# Nanobody changes at the surface of an HNH endonuclease

The surface in question belongs to an HNH endonuclease family protein from Alteromonas, possibly one domain of a larger chain. Built from strands, loops and helices, it mixes aromatic and aliphatic side chains with charged ones, most of them acidic.

Target sequence: MLILTSNIPVEFKSDRGCQVAVGEWYDPYSGETFTDSTELDLDHIVPLKFAHGHGGDRWSRDKRQTFANDFENLLLVKASLNRQKGAKGLDEWLPPNHAYRCEYIERFMDVIEKYGLLFIPNEKRVINRMQKACTGLAHEV

Starting binder, a 113-residue nanobody: EVQLVESGGGVVQPGGSLRLSCVASRIIVSIHQMAWYRQTPGNQRDWLATIISIGLIQYADSVKGRFTVSRDNAKNTVYLQMNSLRPEDTALYYCRDYTTGYWGQGTLVTVSS

Structure prediction before any mutation:
Amino acid sequence: MLILTSNIPVEFKSDRGCQVAVGEWYDPYSGETFTDSTELDLDHIVPLKFAHGHGGDRWSRDKRQTFANDFENLLLVKASLNRQKGAKGLDEWLPPNHAYRCEYIERFMDVIEKYGLLFIPNEKRVINRMQKACTGLAHEV
Amino acid sequence: EVQLVESGGGVVQPGGSLRLSCVASRIIVSIHQMAWYRQTPGNQRDWLATIISIGLIQYADSVKGRFTVSRDNAKNTVYLQMNSLRPEDTALYYCRDYTTGYWGQGTLVTVSS
Repeated sequence: MLILTSNIPVEFKSDRGCQVAVGEWYDPYSGETFTDSTELDLDHIVPLKFAHGHGGDRWSRDKRQTFANDFENLLLVKASLNRQKGAKGLDEWLPPNHAYRCEYIERFMDVIEKYGLLFIPNEKRVINRMQKACTGLAHEV
Repeated sequence: EVQLVESGGGVVQPGGSLRLSCVASRIIVSIHQMAWYRQTPGNQRDWLATIISIGLIQYADSVKGRFTVSRDNAKNTVYLQMNSLRPEDTALYYCRDYTTGYWGQGTLVTVSS
């Protein structure tokens, strides 16, 4: 059973946690659809440990809680890929589903900006290159 | 290709209500993660609400208690019910499929006397 952490008002709290009537969940990291919710995790796009190492260590408890529960930083994904990702940044891991990579980068960077997190210079150079490549792909669509 | 089409926008007086629709093609909204955003001229798009595929919903503080997200799976549609509208709610409203990254074209809501 998928375990969800929520400090948010949820209309499905008494629901058995899954939309059993549908029985399907799409995972953008793999590009696969799952019928077994135990194969899915709620992933922090910018991982908690990554944030801690990139400026989040100075956050108040309230800001840490806000970050942990922010749906702009949460995505339901294949559990095994979430474990493979771990606390890796953009220069270390990208989703194997190539069609999702540019959206993943965009959401990662949006969260970084929202919370004032910092990259080290080497990371920043790599990420700027990735973002530039994604802008070109978006124009081709 | 994924298409998201918003509708239901219009002109409404302060205190009024509108219901926006986002009809999707080439995806199934019940198994995707969907969000609503809005944008005023000269500003970034503001997040309003997200519904995760298992039905969990989060709202931005600015709209919590006034806006409600729902889905109609038979119509492949996500809704935004907007109540107690204020002039500052005037914006172009977008739905977004977080799972694919696609945006709709937007529907205009104007709240004015």

Every structure here comes from a model, and every effect on binding is computed from those structures, not measured. Residues are numbered sequentially along each chain, not by an antibody scheme. Each trial alters the incumbent, the best design so far, and is compared with it.

## Trial 1: p.Ile52Asn

The starting binder has no reliable pose, so the contacts of its CDR2 residue Ile52 are unknown. Does p.Ile52Asn help or hurt?

Prediction: It hurts. The variant also lacks a reliable pose, so contacts cannot explain the cost of this polar replacement.

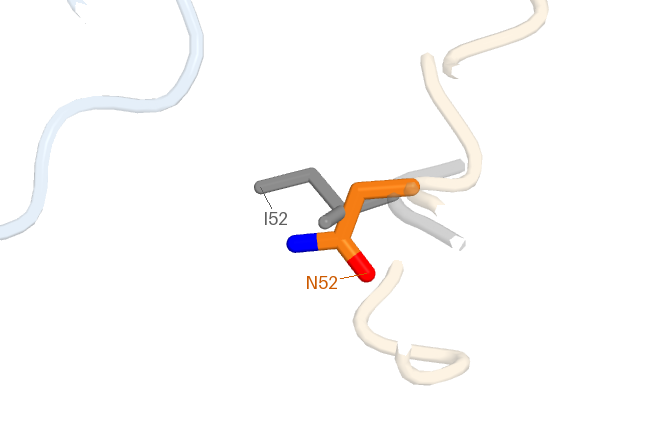
The p.Ile52Asn change, with the old binder overlaid on the new pose, shows the old side chain in gray and the new in orange, while target residues, blue elsewhere, are too distant to draw. Here and below, any dashes link polar atoms that lie close in one sampled model; the text counts only contacts that most of the models share.

## Trial 2: p.Tyr98Arg

Binder Tyr98, in CDR3, has no known partners yet. Does p.Tyr98Arg send binding up, down or leave it flat?

Prediction: Down. With a positive charge replacing the aromatic ring, the placement remains uncertain, and so does the cause.

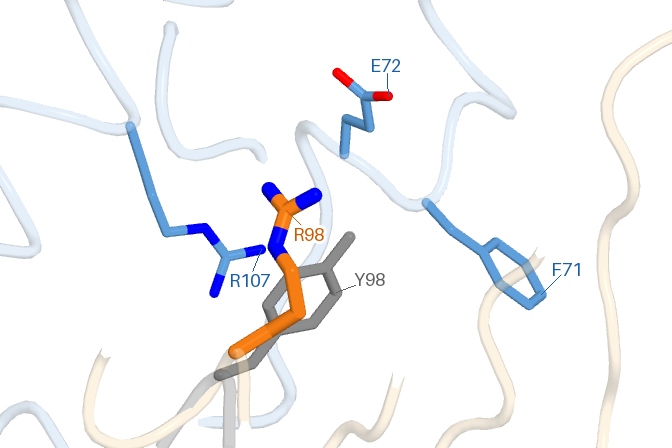
The p.Tyr98Arg change appears with target Phe71, Glu72 and Arg107.

## Trial 3: p.Ile57Thr

The contacts of binder Ile57, in CDR2, are likewise unknown. Is the nanobody a worse binder after p.Ile57Thr?

Prediction: Yes, it binds worse. Threonine keeps the branching and adds a hydroxyl, but no trustworthy pose shows why that matters. The starting design remains the incumbent.

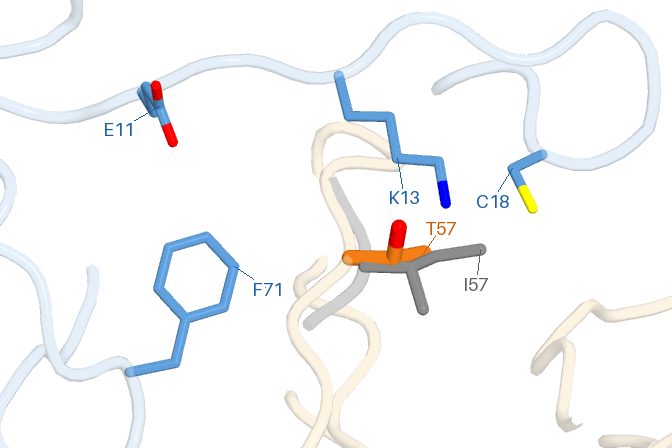
The p.Ile57Thr change appears with target Glu11, Lys13, Cys18 and Phe71.

## Trial 4: p.His32Tyr + p.Ser53Gln

Neither binder His32, in CDR1, nor Ser53, in CDR2, has established contacts. What does p.His32Tyr + p.Ser53Gln do to affinity?

Prediction: It raises affinity greatly, and both changes carry forward. A credible pose emerges, with Tyr32 against target Tyr26. Gln53 rests on target Leu76 and hydrogen-bonds to the backbones of Tyr26 and Leu76. The ring and the long amide plausibly anchor the binder, though their shares cannot be separated.

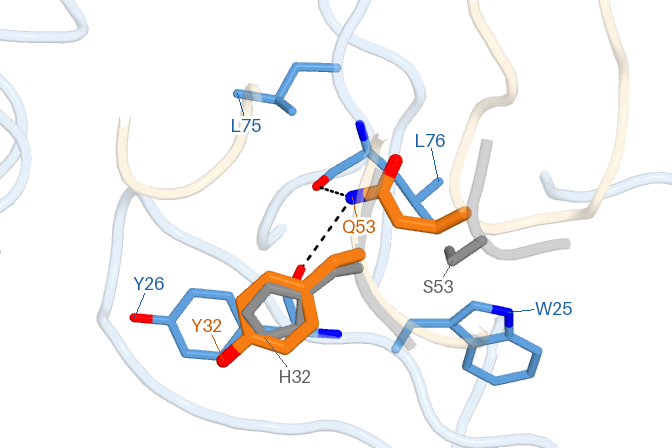
The p.His32Tyr + p.Ser53Gln pair appears with target Trp25, Tyr26, Leu75 and Leu76.

## Trial 5: p.Gln53Val

Binder Gln53 bridges the backbones of target Tyr26 and Leu76. Would swapping the incumbent for the p.Gln53Val variant improve our hit?

Prediction: No, it is a large setback. Valine touches target Trp25, but its side chain cannot hydrogen-bond, which probably accounts for much of the loss. The pose also shifts, and binder Arg96 loses its salt bridge to target Glu106 and approaches the like-charged Arg107.

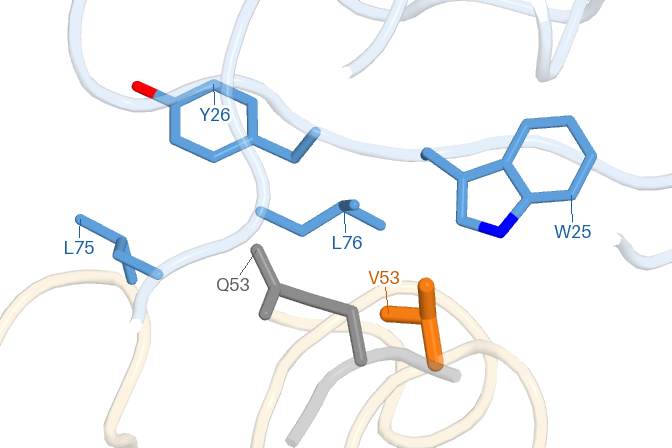
The p.Gln53Val change appears with target Trp25, Tyr26, Leu75 and Leu76.

## Trial 6: p.Tyr98Met

Binder Tyr98 now hydrogen-bonds to target Glu72 and leans on Arg107. Does p.Tyr98Met help or hurt?

Prediction: It helps, giving a new incumbent. Met98 bonds to target Arg107 through its backbone. In the shifted pose, binder Thr100 meets target Tyr26 while binder Ile31 leaves it. A flexible, neutral side chain may suit the space beside Arg107, where the arginine of trial 2 could have been repelled.

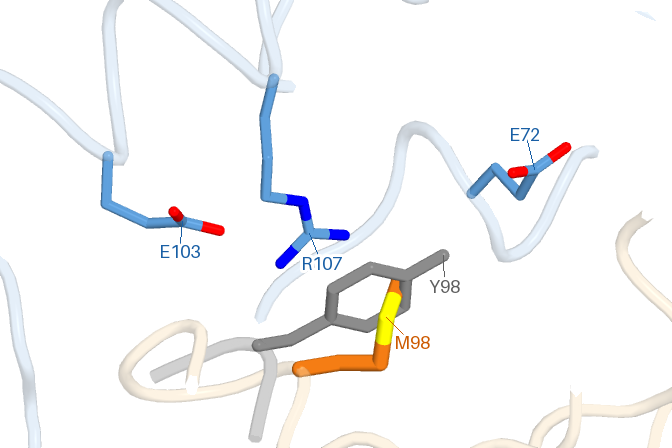
The p.Tyr98Met change appears with target Glu72, Glu103 and Arg107.

## Trial 7: p.Ile54Leu + p.Thr100Asn

Binder Ile54, in CDR2, has no consistent partner here, while Thr100, in CDR3, lies against target Tyr26. Is binding up, down or flat with p.Ile54Leu + p.Thr100Asn?

Prediction: Sharply down. The pose moves, Leu54 reaches target Trp25, and Asn100 only grazes target Tyr26 and Glu103. Weaker packing against Tyr26 may contribute, but either change could be responsible.

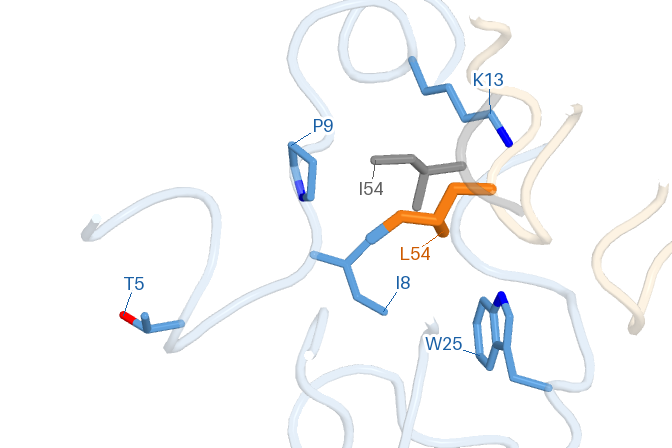
The p.Ile54Leu change appears with target Thr5, Ile8, Pro9, Lys13 and Trp25.

## Trial 8: p.Thr100Asn + p.Gly101Leu

Binder Thr100 contacts target Tyr26, and neighboring Gly101 just brushes target Glu103. Does p.Thr100Asn + p.Gly101Leu make a worse binder than the incumbent?

Prediction: Yes, it binds worse. Asn100 again makes only glancing contact, and Leu101 presses against target Glu103 and Glu106. As the pose shifts, binder Arg96 trades its salt bridge from Glu103 to Glu106. Leucine may be a poor neighbor for these acids, though the two changes remain entangled.

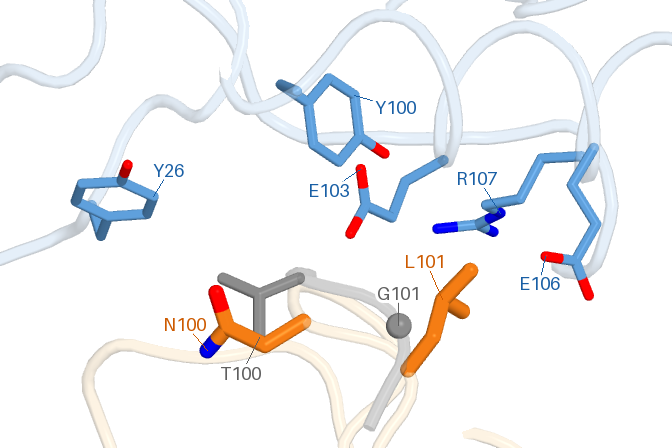
The p.Thr100Asn + p.Gly101Leu pair appears with target Tyr26, Tyr100, Glu103, Glu106 and Arg107.

## Trial 9: p.Gln33Ala

Binder Gln33, in CDR1, hydrogen-bonds to the backbones of target Phe71 and Leu74. What does p.Gln33Ala do to affinity?

Prediction: It lowers affinity. Alanine keeps no lasting contact, and the binder shifts. The position seems to need the reach and hydrogen bonding of an amide.

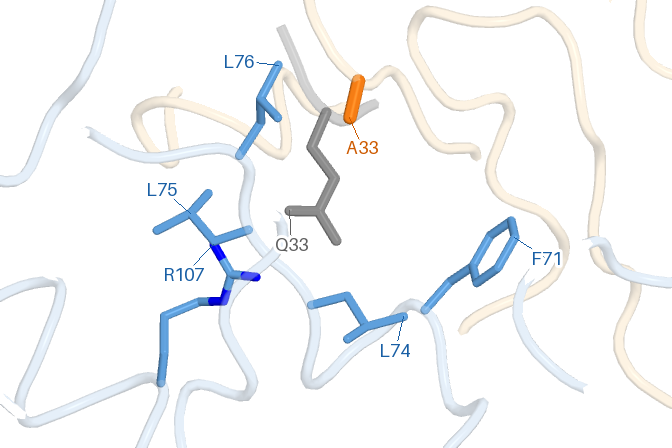
The p.Gln33Ala change appears with target Phe71, Leu74, Leu75, Leu76 and Arg107.

## Trial 10: p.Thr99Gly

Binder Thr99, in CDR3, sits against target Tyr26 and Pro28. Would adopting p.Thr99Gly improve our hit?

Prediction: Yes, it is an improvement, and it is kept. Gly99 only skims target Tyr26, Pro28 and Tyr100. The pose adjusts, and binder Ile31 regains its packing and backbone hydrogen bond with Tyr26, while binder Tyr37, Met98 and Thr100 each lose a contact. Removing the side chain may give CDR1 room to settle against the target.

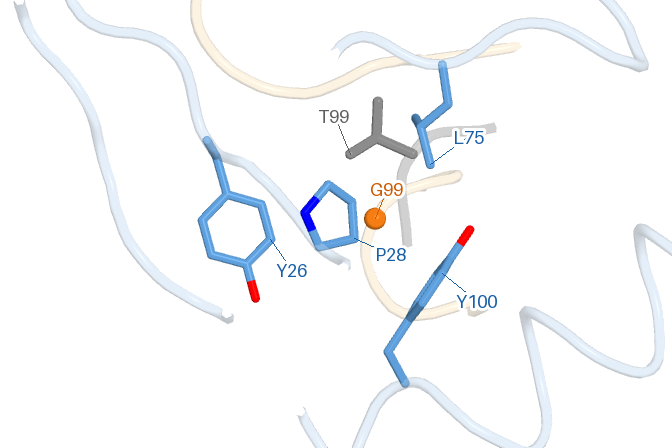
The p.Thr99Gly change appears with target Tyr26, Pro28, Leu75 and Tyr100.

## Trial 11: p.Tyr32Lys

The ring of binder Tyr32 lies against target Tyr26. Does p.Tyr32Lys help or hurt?

Prediction: It hurts. Lys32 touches target Trp25 and bonds to the backbone of Glu24, but the pose shifts and binder Ile31 loses its hold on target Glu24 and Tyr26. The aromatic contact probably helps keep CDR1 in position.

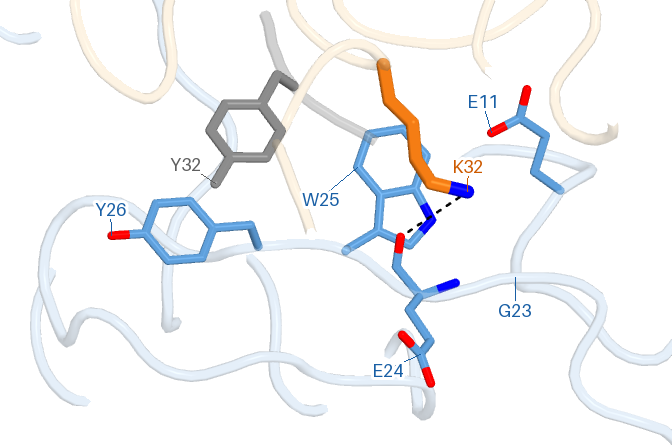
The p.Tyr32Lys change appears with target Glu24, Trp25 and Tyr26, among others.

## Trial 12: p.Leu56Met

Binder Leu56, in CDR2, contacts target Phe12 and Phe71. Up, down or flat: how does p.Leu56Met affect binding?

Prediction: Flat, so the incumbent stays. Met56 keeps only the contact with target Phe71, which either hydrophobic side chain apparently covers well enough.

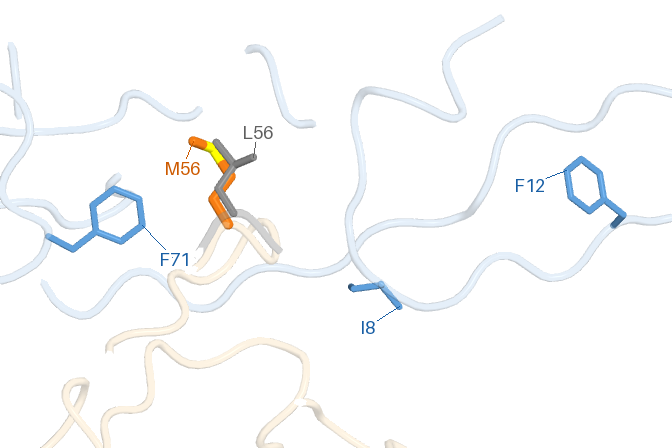
The p.Leu56Met change appears with target Ile8, Phe12 and Phe71.

## Trial 13: p.Tyr32Asn + p.Gln33Arg

Binder Tyr32 meets target Tyr26. Binder Gln33 now touches target Leu75 and hydrogen-bonds to Arg107 and the Leu74 backbone. Is the binder worse after p.Tyr32Asn + p.Gln33Arg?

Prediction: Yes, it binds far worse, and its pose is no longer dependable. Losing the ring and bringing a positive charge near target Arg107 are both plausible causes, which this trial cannot distinguish.

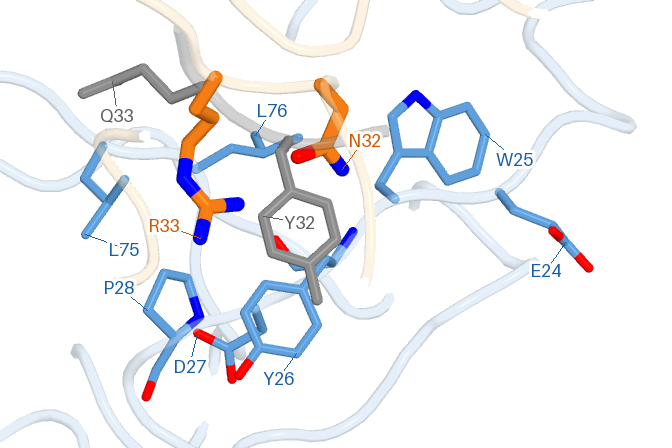
The p.Tyr32Asn + p.Gln33Arg variant is overlaid on the earlier pose, with target Trp25, Tyr26, Leu75 and Leu76 among the residues drawn.

## Trial 14: p.Ile54Leu

In the current pose, binder Ile54 nestles among target Ile8, Phe12 and Trp25. What does p.Ile54Leu alone do to affinity?

Prediction: It lowers affinity greatly. Leu54 retains only target Phe12. Leucine also features in the loss in trial 7, where Ile54 has no steady contact to give up, so isoleucine's branching near the backbone may shape the loop as well as fit the patch.

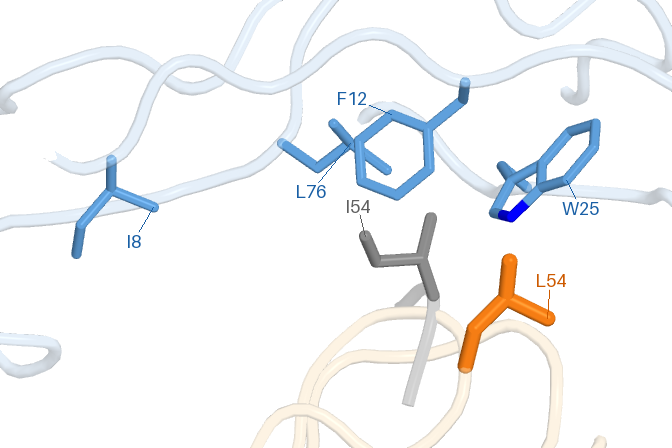
The p.Ile54Leu change appears with target Ile8, Phe12, Trp25 and Leu76.

## Trial 15: p.Ile31Arg

Binder Ile31, in CDR1, touches target Glu24, Trp25 and Tyr26 and shares a backbone hydrogen bond with Tyr26. Would the p.Ile31Arg variant improve our hit?

Prediction: Yes, it is an improvement and becomes the incumbent. Arg31 keeps the backbone bond and lies along target Glu24, forming a salt bridge. That pairing seems to outweigh some lost packing and the lost bond from binder Gln53 to the target Leu76 backbone.

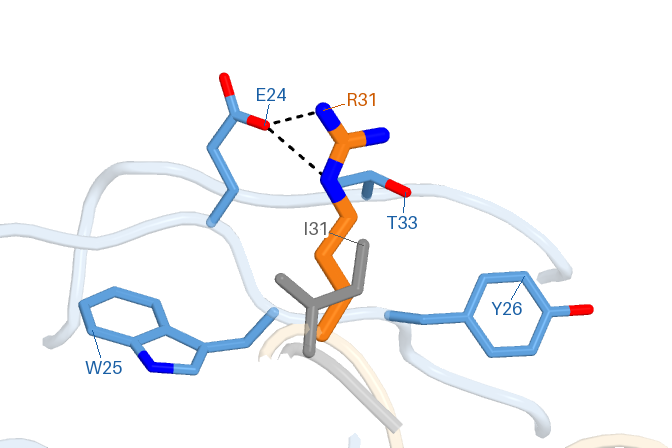
The p.Ile31Arg change appears with target Glu24, Trp25, Tyr26 and Thr33.

## Trial 16: p.Gly101Leu

Binder Gly101 makes only faint contact with target Glu103. Does p.Gly101Leu alone help or hurt?

Prediction: It hurts a great deal. Leu101 pushes against target Glu103, the pose moves, and binder Arg96 loses its salt bridge to target Glu106. As in trial 8, the added bulk appears to disturb charge pairing on this helix.

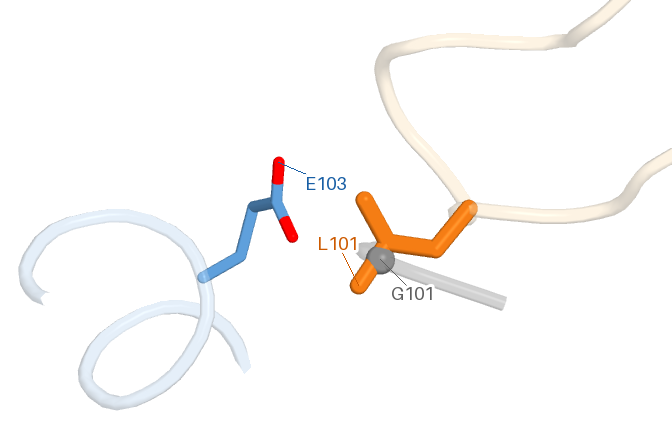
The p.Gly101Leu change appears with target Glu103.

## What this target wants

The best design is the trial 15 variant, carrying p.Ile31Arg + p.His32Tyr + p.Ser53Gln + p.Tyr98Met + p.Thr99Gly. It is predicted to bind far better than the start, with a confidently modelled interface.

Final sequence: EVQLVESGGGVVQPGGSLRLSCVASRIIVSRYQMAWYRQTPGNQRDWLATIIQIGLIQYADSVKGRFTVSRDNAKNTVYLQMNSLRPEDTALYYCRDMGTGYWGQGTLVTVSS

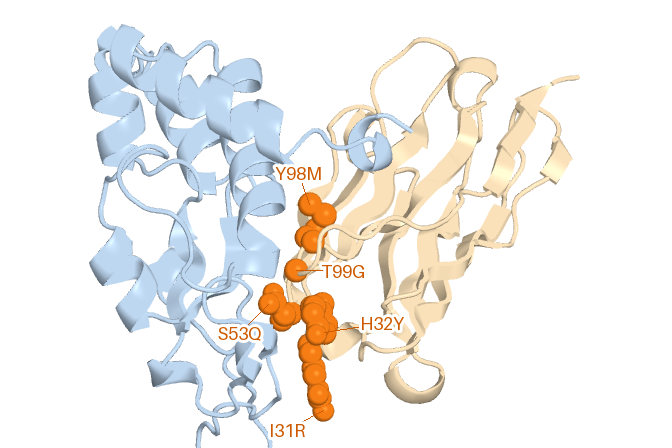
The whole final complex shows the target in pale blue and the binder in pale orange, with changed side chains as orange spheres.

In CDR1, the predictions favor a positive Arg31 opposite target Glu24 and an aromatic Tyr32 against target Tyr26. They also favor long, neutral amides at binder positions 33 and 53. Gln33 bonds to target Arg107 and the Leu74 backbone, and Gln53 to the target Tyr26 backbone.

CDR2 supplies hydrophobic cover, with Ile54 on target Trp25, Ile52 on target Leu42 and Phe71, and leucine or methionine at binder position 56 on Phe71. Binder Thr50 and Gln58 also meet Phe71, and framework Trp47 meets target Glu72, though these three go untested.

In CDR3, binder Arg96, also unvaried, pairs with target Glu103 and Glu106. The predictions favor a neutral, flexible Met98 beside target Arg107, and glycine at binder positions 99 and 101.

They disfavor leucine at binder position 54 or 101, shortening either glutamine, and removing the ring at 32. On weaker evidence, from paired changes or uncertain poses, they also disfavor Arg33, Asn52, Thr57, Arg98 and Asn100 in the binder.